Target, a DUF4327 domain-containing protein from Gloeobacterales: MVQAVRFSMDSLRREVRYRLESGNVLRSQPVAVLSKFYAPEEWCSLVEQLELLDIRLHDRLGELLGREEWPND

Starting antibody Fv, numbered sequentially along each chain: VH: EVQLVQSGAEVKKPGASVKVSCKASGYNIEVLPMHWVRQAPGQGLEWIGGILLMFDERKYRRKFQGRVTMTADTSTSTVYMELSSLRSEDTAVYYCTRMSILYFLPRFDYWGQGTLVTVSS VL: DVQVTQSPSSLSASVGDRVTITCRSSQSVNSSNRRTSLSWYLHKPGKAPQLLIYGISNRASGVPDRFSGSGSGTDFTLTISSLQPEDFATYYCLQSSNWSNTFGQGTKVEIK

Co-folded model of the target and the binder:
């Protein structure tokens, strides 16, 4: 049943939130820092998916979470 | 849109080297692998190797290991393949091609127009 | 090293025929495995190769629905349900694993 691994905005936000809460990344850091959690082919696939979601590697991680999911600074 | 434009045809003598360029537009060459594939006259397609700049990784088919080098110039969005110690068997059309890995399903989705390299005395 | 063998090496067919090309890989391909995949390409003299099928059965953008891919394990098939004049070409399967790539030897589809 496993198809290609697909990310949605929701699953991406969950991943970012998990990394923020665990202290592995900061809200001010670029999306590109997520690369350290993936093997090269995984990262390439994620980068292509980010393009489909109109997310650039230099965007800040905090900007992805949206107003409703944004913790108070 | 993605476009790959290669350098022109080359004629070389045995023992020389050739360096073929592939200028990419429409995407960032740092984030997806670029590969090289060739076809000798009367033969099928043969994978040579690839480069992924973001991780500074290169992978070459074993028969080319030691004779092939892949480099890039990000300021011009150009990938290069250099093949040394040329032999008549290296006469072929050389293609650059981009590897999409979207959804973990690797495939060569865009191709350059090809560069004929002829090795003759 | 992975070995990939296509069958037949060539075939003759008429417009409207159903054409079947097979590809056998010495390494098993599992589409749920992030490390292996199988794709199909069309190549005409003087032109660059063109992606047809990726991930065993997914048609690339712009590829007509007469092209389909199937298979599992080590055995794979490209089917052209009703051959058109533009389909006379050489077809290649490609096995991809850990960045390494191996083409089949090709299947030339010629007009009868």
């Amino acid at each position: 049943m496993v198809q290609a691994v697909r990310f949605s905005m929701d699953s991406l936000r969950r991943e970012v939130r998990y990394r923020l809460e665990s202290g592995n990344v900061l809200r001010s850091q670029p999306v590109a820092v997520l690369s350290k959690f993936y093997a090269p082919e995984e990262w390439c696939s994620l980068v292509e998916q980010l393009e489909l979601l109109d997310i650039r590697l230099h965007d800040r991680l905090g900007e992805l979470l949206g107003r409703e999911e944004w913790p108070n600074d | 849109e993605v476009q790959l434009v290669q350098s022109g045809a080359e004629v070389k003598k045995p023992g020389a080297s050739v360096k073929v360029s592939c200028k990419a537009s429409g995407y960032n060459i740092e984030v997806l692998p670029m590969h090289w594939v060739r076809q000798a006259p009367g033969q099928g397609l043969e994978w040579i190797g690839g480069i992924l700049l973001m991780f500074d990784e290169r992978k070459y088919r074993r028969k080319f290991q030691g004779r092939v080098t892949m480099t890039a110039d990000t300021s011009t969005s150009t990938v290069y393949m250099e093949l040394s110690s040329l032999r008549s068997e290296d006469t072929a059309v050389y293609y650059c091609t981009r590897m999409s890995i979207l959804y973990f399903l690797p495939r060569f989705d865009y191709w350059g127009q090809g560069t004929l390299v002829t090795v003759s005395s | 090293d992975v070995q990939v063998t296509q069958s037949p090496s060539s075939l003759s067919a008429s417009v409207g025929d159903r054409v079947t090309i097979t590809c056998r890989s010495s390494q098993s391909v599992n589409s749920s495995n992030r490390r292996t995949s199988l794709s199909w390409y069309l190549h005409k003299p003087g032109k660059a190769p063109q992606l047809l099928i990726y991930g065993i059965s997914n048609r690339a953008s712009g590829v007509p629905d007469r092209f389909s891919g199937s298979g599992s394990g080590t055995d794979f098939t490209l089917t052209i349900s009703s051959l058109q004049p533009e389909d006379f070409a050489t077809y290649y399967c490609l096995q991809s694993s850990n960045w390494s790539n191996t083409f089949g030897q090709g299947t030339k589809v010629e007009i009868k």

All structures and binding effects below are predictions from modelled complexes, not measurements.

## Mutant 1: heavy-chain Y103D

Heavy-chain Y103D, in CDR-H3, made predicted binding far weaker than in the starting design. The tyrosine had rested against target V5, R6 and Q49, with a backbone hydrogen bond to target S45. The mutant could not be placed reliably, so its contacts were unknown. Replacing a broad ring with a short acid near a glutamate-rich helix plausibly cost packing and added repulsion. The starting design remained the current lead.

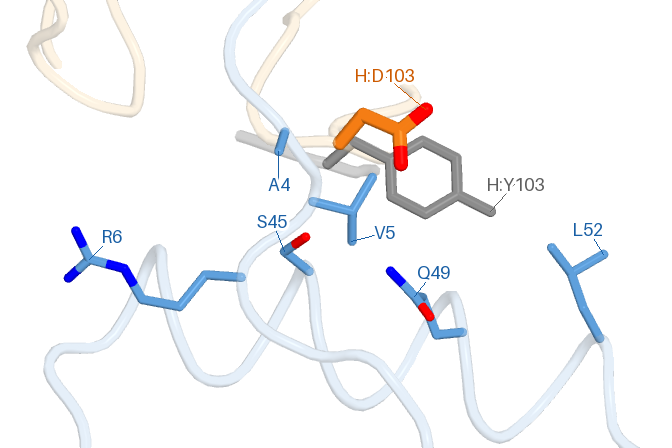
Heavy-chain Y103D, with the old side chain gray, the new one orange, and target residues including V5, R6, S45 and Q49 blue. Dashes in these pictures mark polar contacts in a single prediction; some don't hold up in repeat predictions, and the text doesn't count them.

## Mutant 2: light-chain R34G

Predicted affinity was essentially unchanged by light-chain R34G in CDR-L1, and the substitution was not kept. The arginine had formed a salt bridge with target E42, whereas glycine made no lasting contact. Neighboring light-chain R35 picked up a bridge to target E42, which may have compensated, and heavy-chain L32 gained contact with target C44.

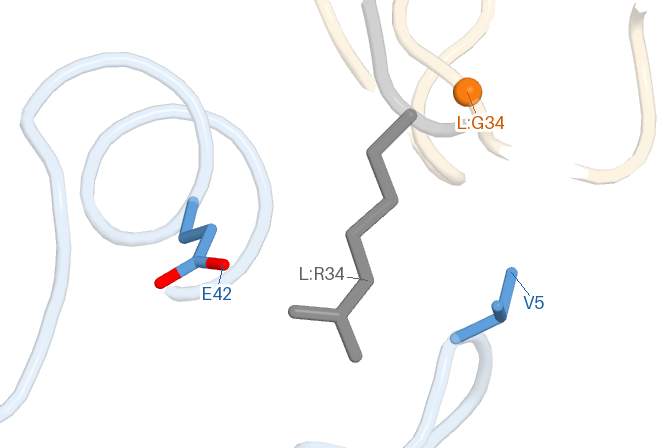
Light-chain R34G beside target V5 and E42.

## Mutant 3: heavy-chain L105Y

The CDR-H3 substitution heavy-chain L105Y was computed to be unfavorable and was dropped. The leucine had no persistent contact with the target, and the mutant's binding geometry was uncertain, so contacts did not explain the result. One possibility was that the larger ring disturbed the loop's shape.

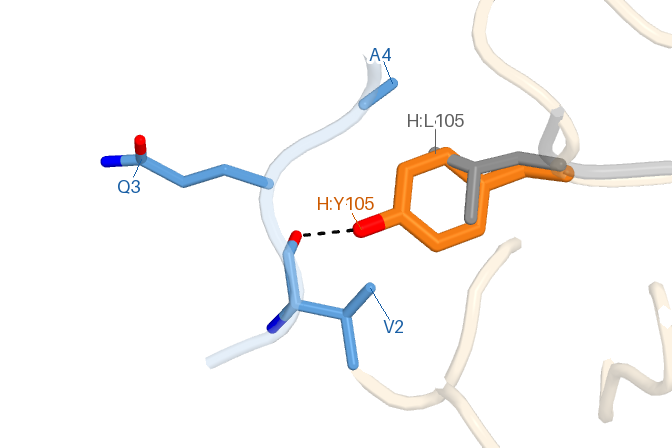
Heavy-chain L105Y with target V2, Q3 and A4.

## Mutant 4: heavy-chain S100K

With heavy-chain S100K in CDR-H3, predicted affinity was lower, and the current lead stood. The serine's hydrogen bond to target E48 became a salt bridge, but adjacent heavy-chain I101 lost its backbone hydrogen bond to target S45. Accommodating the long lysine may have shifted the loop enough to outweigh the charge pairing.

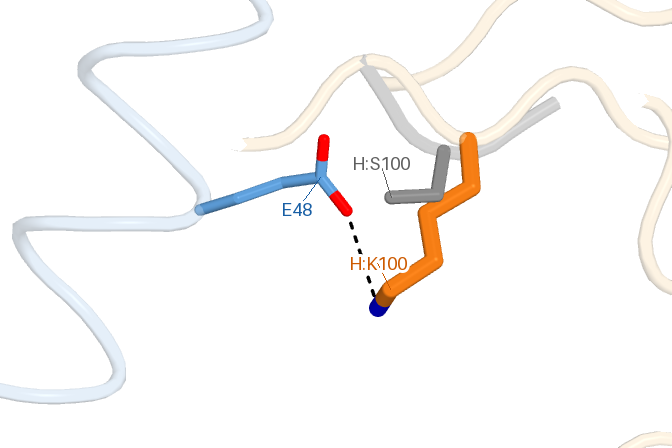
Heavy-chain S100K next to target E48.

## Mutant 5: heavy-chain M54F

Heavy-chain M54F, in CDR-H2, gave stronger predicted binding, and this mutant became the current lead. Methionine had leaned on target W43; phenylalanine kept that contact and also reached target S35. A flat, rigid ring probably covered the surface around the tryptophan more fully than the flexible methionine had.

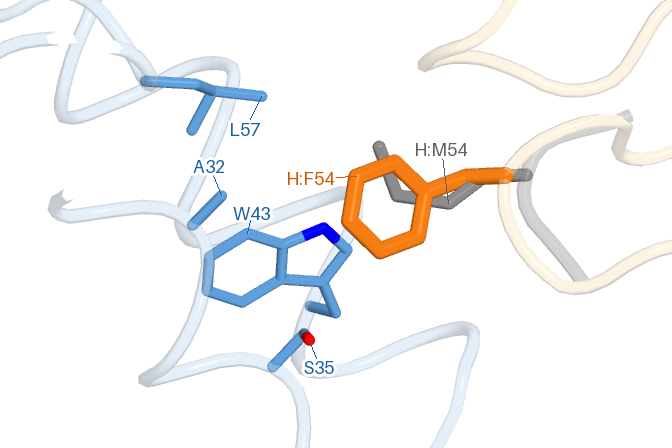
Heavy-chain M54F among target A32, S35, W43 and L57.

## Mutant 6: light-chain W99Y

Light-chain W99Y, in CDR-L3, was computed to be neutral and was not carried forward. In the current lead, the tryptophan had a backbone hydrogen bond to target E41, while tyrosine held no stable contact. That bond therefore appeared to contribute little.

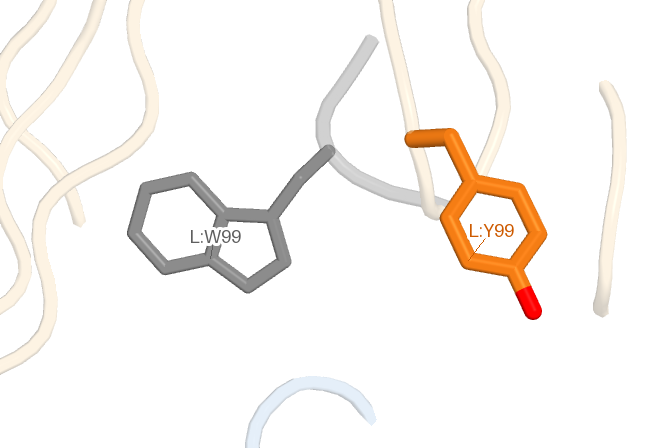
Light-chain W99Y, with the old binder overlaid on the new pose and no target residue near enough to draw.

## Mutant 7: heavy-chain Y103W

Predicted binding was weaker with heavy-chain Y103W, so tyrosine stayed. Tryptophan preserved the contacts with target R6 and Q49 and the backbone hydrogen bond to target S45, and it additionally touched target L52. These contacts did not account for the decline, although the bulkier ring may have fitted less comfortably.

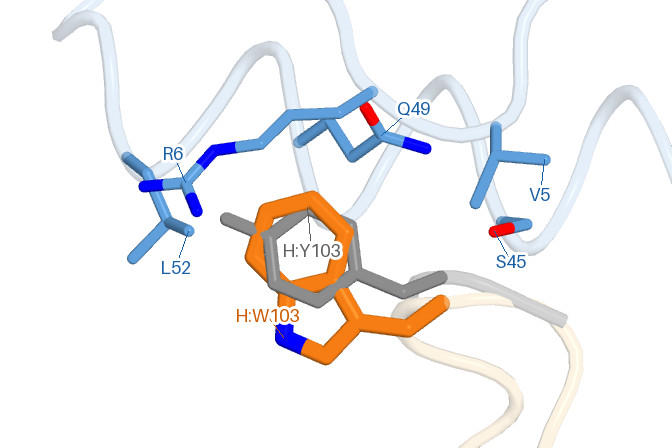
Heavy-chain Y103W with target V5, R6, S45, Q49 and L52.

## Mutant 8: heavy-chain I101Y

Predicted affinity was higher with heavy-chain I101Y in CDR-H3, which joined heavy-chain M54F in the current lead. Like isoleucine, tyrosine lay against target E41 and C44 and made backbone hydrogen bonds to target S45 and E48. It also packed against target S45, suggesting that the ring covered more of the helix face without displacing the loop's backbone.

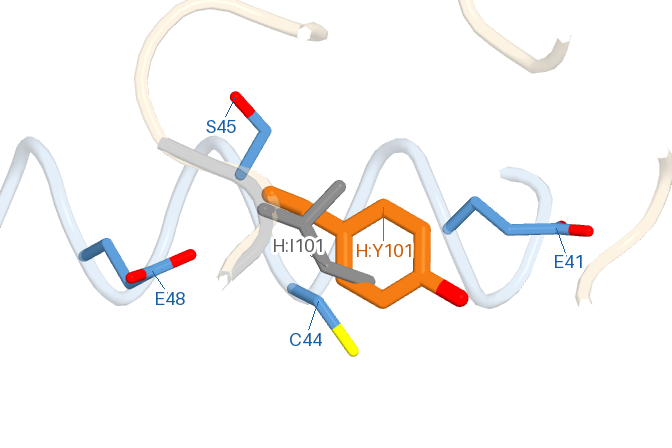
Heavy-chain I101Y alongside target E41, C44, S45 and E48.

## Mutant 9: heavy-chain F104L

Heavy-chain F104L, in CDR-H3, left predicted binding about level, and the current lead was unchanged. Phenylalanine had contacted target V5, F7, E42 and S45. Leucine packed against target V5, E41 and E42 and retained the backbone hydrogen bond to target S45. An aromatic ring seemed dispensable here, with a smaller hydrophobic side chain serving about as well.

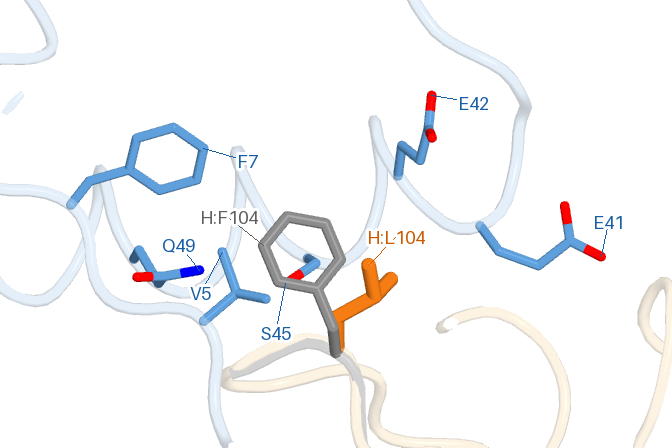
Heavy-chain F104L among target V5, F7, E41, E42, S45 and Q49.

## Mutant 10: heavy-chain V31L

Lengthening a CDR-H1 side chain with heavy-chain V31L made no clear difference to predicted affinity, and valine was retained. Both residues touched target V47, and leucine extended to target L57 as well. Either aliphatic side chain apparently suited this nonpolar patch, and the extra reach brought no evident benefit.

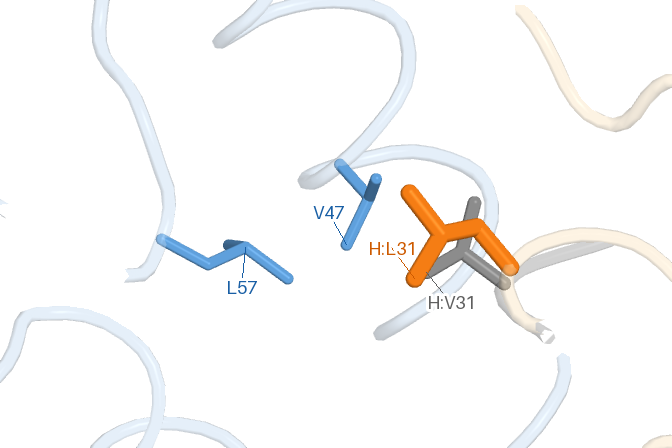
Heavy-chain V31L near target V47 and L57.

## Mutant 11: heavy-chain F55L/light-chain R35Q

The pair heavy-chain F55L/light-chain R35Q was computed to be unfavorable, and neither substitution was kept. In CDR-H2, phenylalanine had spanned target S35, P40 and W43, but leucine reached only P40. In CDR-L1, glutamine touched target E41, as arginine had in the current lead. Reduced packing was a plausible cause, as was losing a positive charge near the target's glutamates, but neither substitution was tested alone.

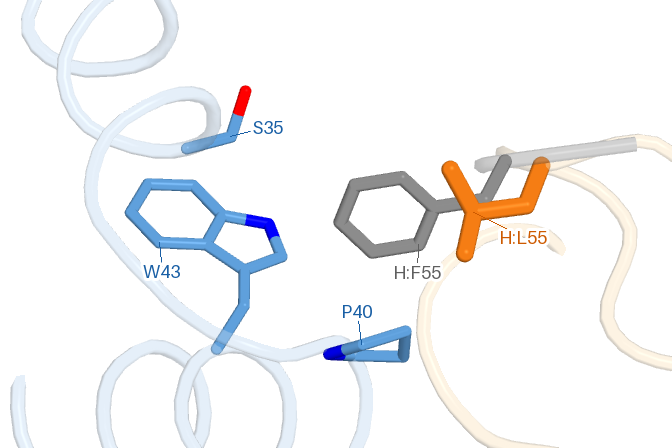
Heavy-chain F55L with target S35, P40 and W43.

## Mutant 12: heavy-chain E57Q

Predicted binding held steady with heavy-chain E57Q in CDR-H2, leaving the current lead in place. Glutamate and glutamine each only grazed target P40. Removing a negative charge might be expected to suit an acidic surface, but at this peripheral position it had no clear effect by itself.

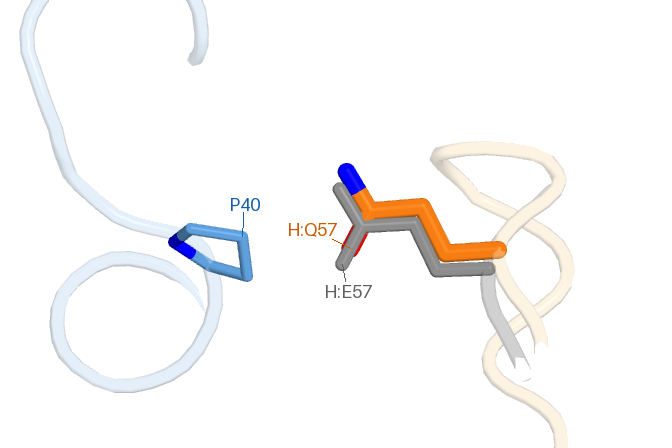
Heavy-chain E57Q beside target P40.

## Mutant 13: heavy-chain F104Y

Heavy-chain F104Y roughly matched the current lead in predicted affinity and was set aside. Tyrosine kept the packing against target V5, E42 and S45 and the backbone hydrogen bond to S45, but lost contact with target F7. As with leucine, giving up that contact seemed to cost little, and the added hydroxyl offered no apparent advantage.

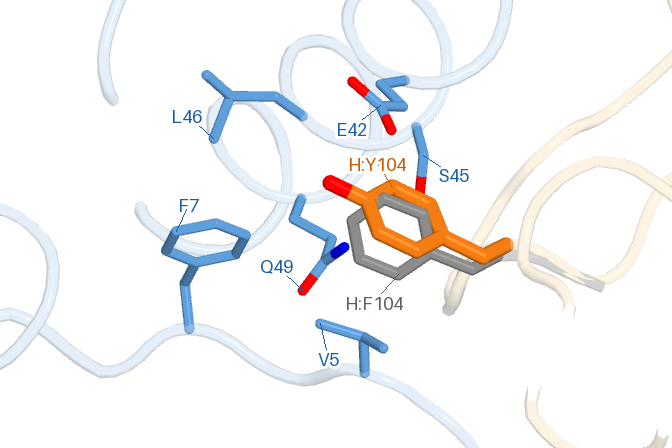
Heavy-chain F104Y among target V5, F7, E42, S45, L46 and Q49.

## Mutant 14: heavy-chain S100T

The computed effect of heavy-chain S100T was neutral, so serine stayed. Threonine hydrogen-bonded to target E48 just as serine had. Taken with the lysine mutant, this suggested that a small hydroxyl-bearing side chain suited the position better than a long, charged one.

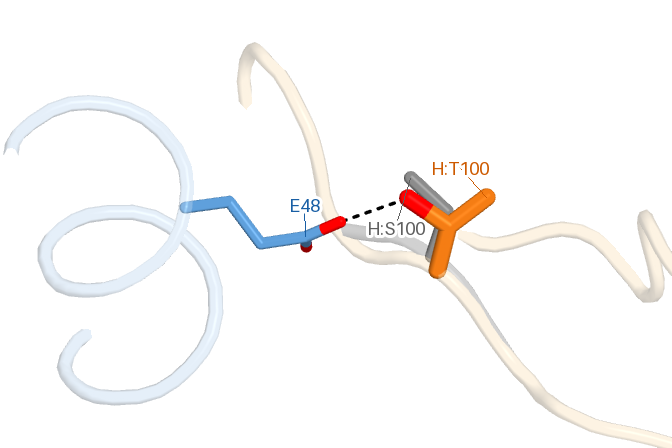
Heavy-chain S100T next to target E48.

## Mutant 15: heavy-chain E57Q/F104L

Together, heavy-chain E57Q/F104L gave stronger predicted binding, and both entered the current lead. Glutamine, like glutamate, only brushed target P40. Leucine kept the packing against target E42 and S45 and the backbone hydrogen bond to S45, but gave up phenylalanine's contacts with target V5 and F7. Light-chain W99 also lost its backbone hydrogen bond to target E41. The contacts did not explain the gain, and because each substitution had been neutral alone, only the combination could be credited.

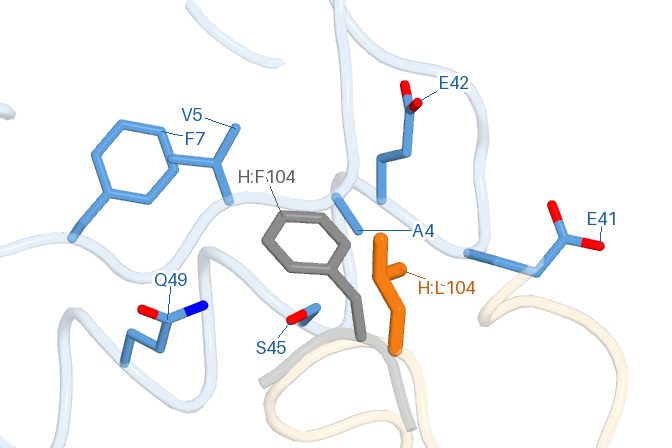
Heavy-chain F104L with target residues including V5, F7, E41, E42 and S45.

## Mutant 16: heavy-chain Y103N

Heavy-chain Y103N lowered predicted affinity and was not adopted. Tyrosine had lain against target R6 and Q49 with a backbone hydrogen bond to target S45, whereas asparagine made only glancing contact with S45. With aspartate and tryptophan also unfavorable, the site appeared to prefer tyrosine's size and shape over both shorter polar side chains and a larger ring.

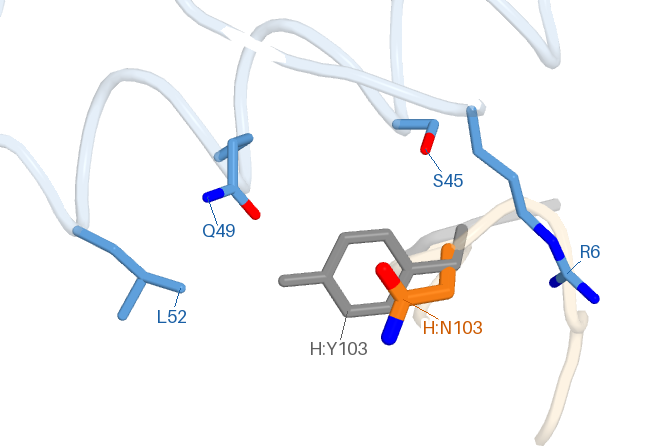
Heavy-chain Y103N with target R6, S45, Q49 and L52.

## Overall best design

Mutant 15 was the best design, carrying heavy-chain M54F/E57Q/I101Y/F104L with an unchanged light chain. Its predicted binding was far stronger than that of the starting design, and its interface was modelled with confidence.

Its sequence: VH: EVQLVQSGAEVKKPGASVKVSCKASGYNIEVLPMHWVRQAPGQGLEWIGGILLFFDQRKYRRKFQGRVTMTADTSTSTVYMELSSLRSEDTAVYYCTRMSYLYLLPRFDYWGQGTLVTVSS VL: DVQVTQSPSSLSASVGDRVTITCRSSQSVNSSNRRTSLSWYLHKPGKAPQLLIYGISNRASGVPDRFSGSGSGTDFTLTISSLQPEDFATYYCLQSSNWSNTFGQGTKVEIK

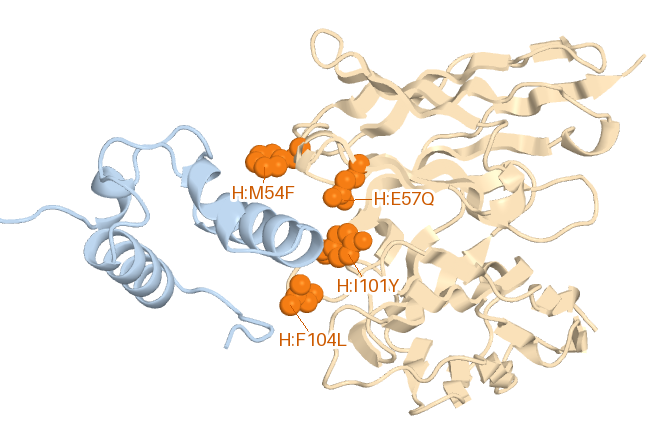
The whole final complex, with the target pale blue, the binder pale orange, and side chains that differ from the start as orange spheres.

## What the predictions favored

The modelled interface centered on CDR-H3 lying along the target helix that includes P40 through L52, with heavy-chain residues 101 to 104 forming backbone hydrogen bonds to target S45 and E48. Along this heavy-chain loop, the predictions favored serine or threonine at 100, tyrosine over isoleucine at 101, and tyrosine at 103. Heavy-chain L102, never varied, covered target E48, Q49 and L52. Heavy-chain position 104 accepted phenylalanine, tyrosine or leucine, with leucine favored only alongside heavy-chain Q57.

CDR-H2 supplied another patch, over target S35, P40 and W43. Phenylalanine was favored at heavy-chain 54 and possibly at 55, which was changed only in a pair. Aliphatic heavy-chain V31, L32 and L52 completed the packing around target C44, V47 and E48. On the light chain, R34 and W99 were replaceable, while R35 formed a salt bridge with target E42 in the best design.

The predictions argued against aspartate, asparagine or tryptophan at heavy-chain 103, lysine at heavy-chain 100, tyrosine at heavy-chain 105, and heavy-chain F55L combined with light-chain R35Q. Overall, they favored well-fitted aromatic rings and intact CDR-H3 backbone hydrogen bonds over bulk or charge pairing alone.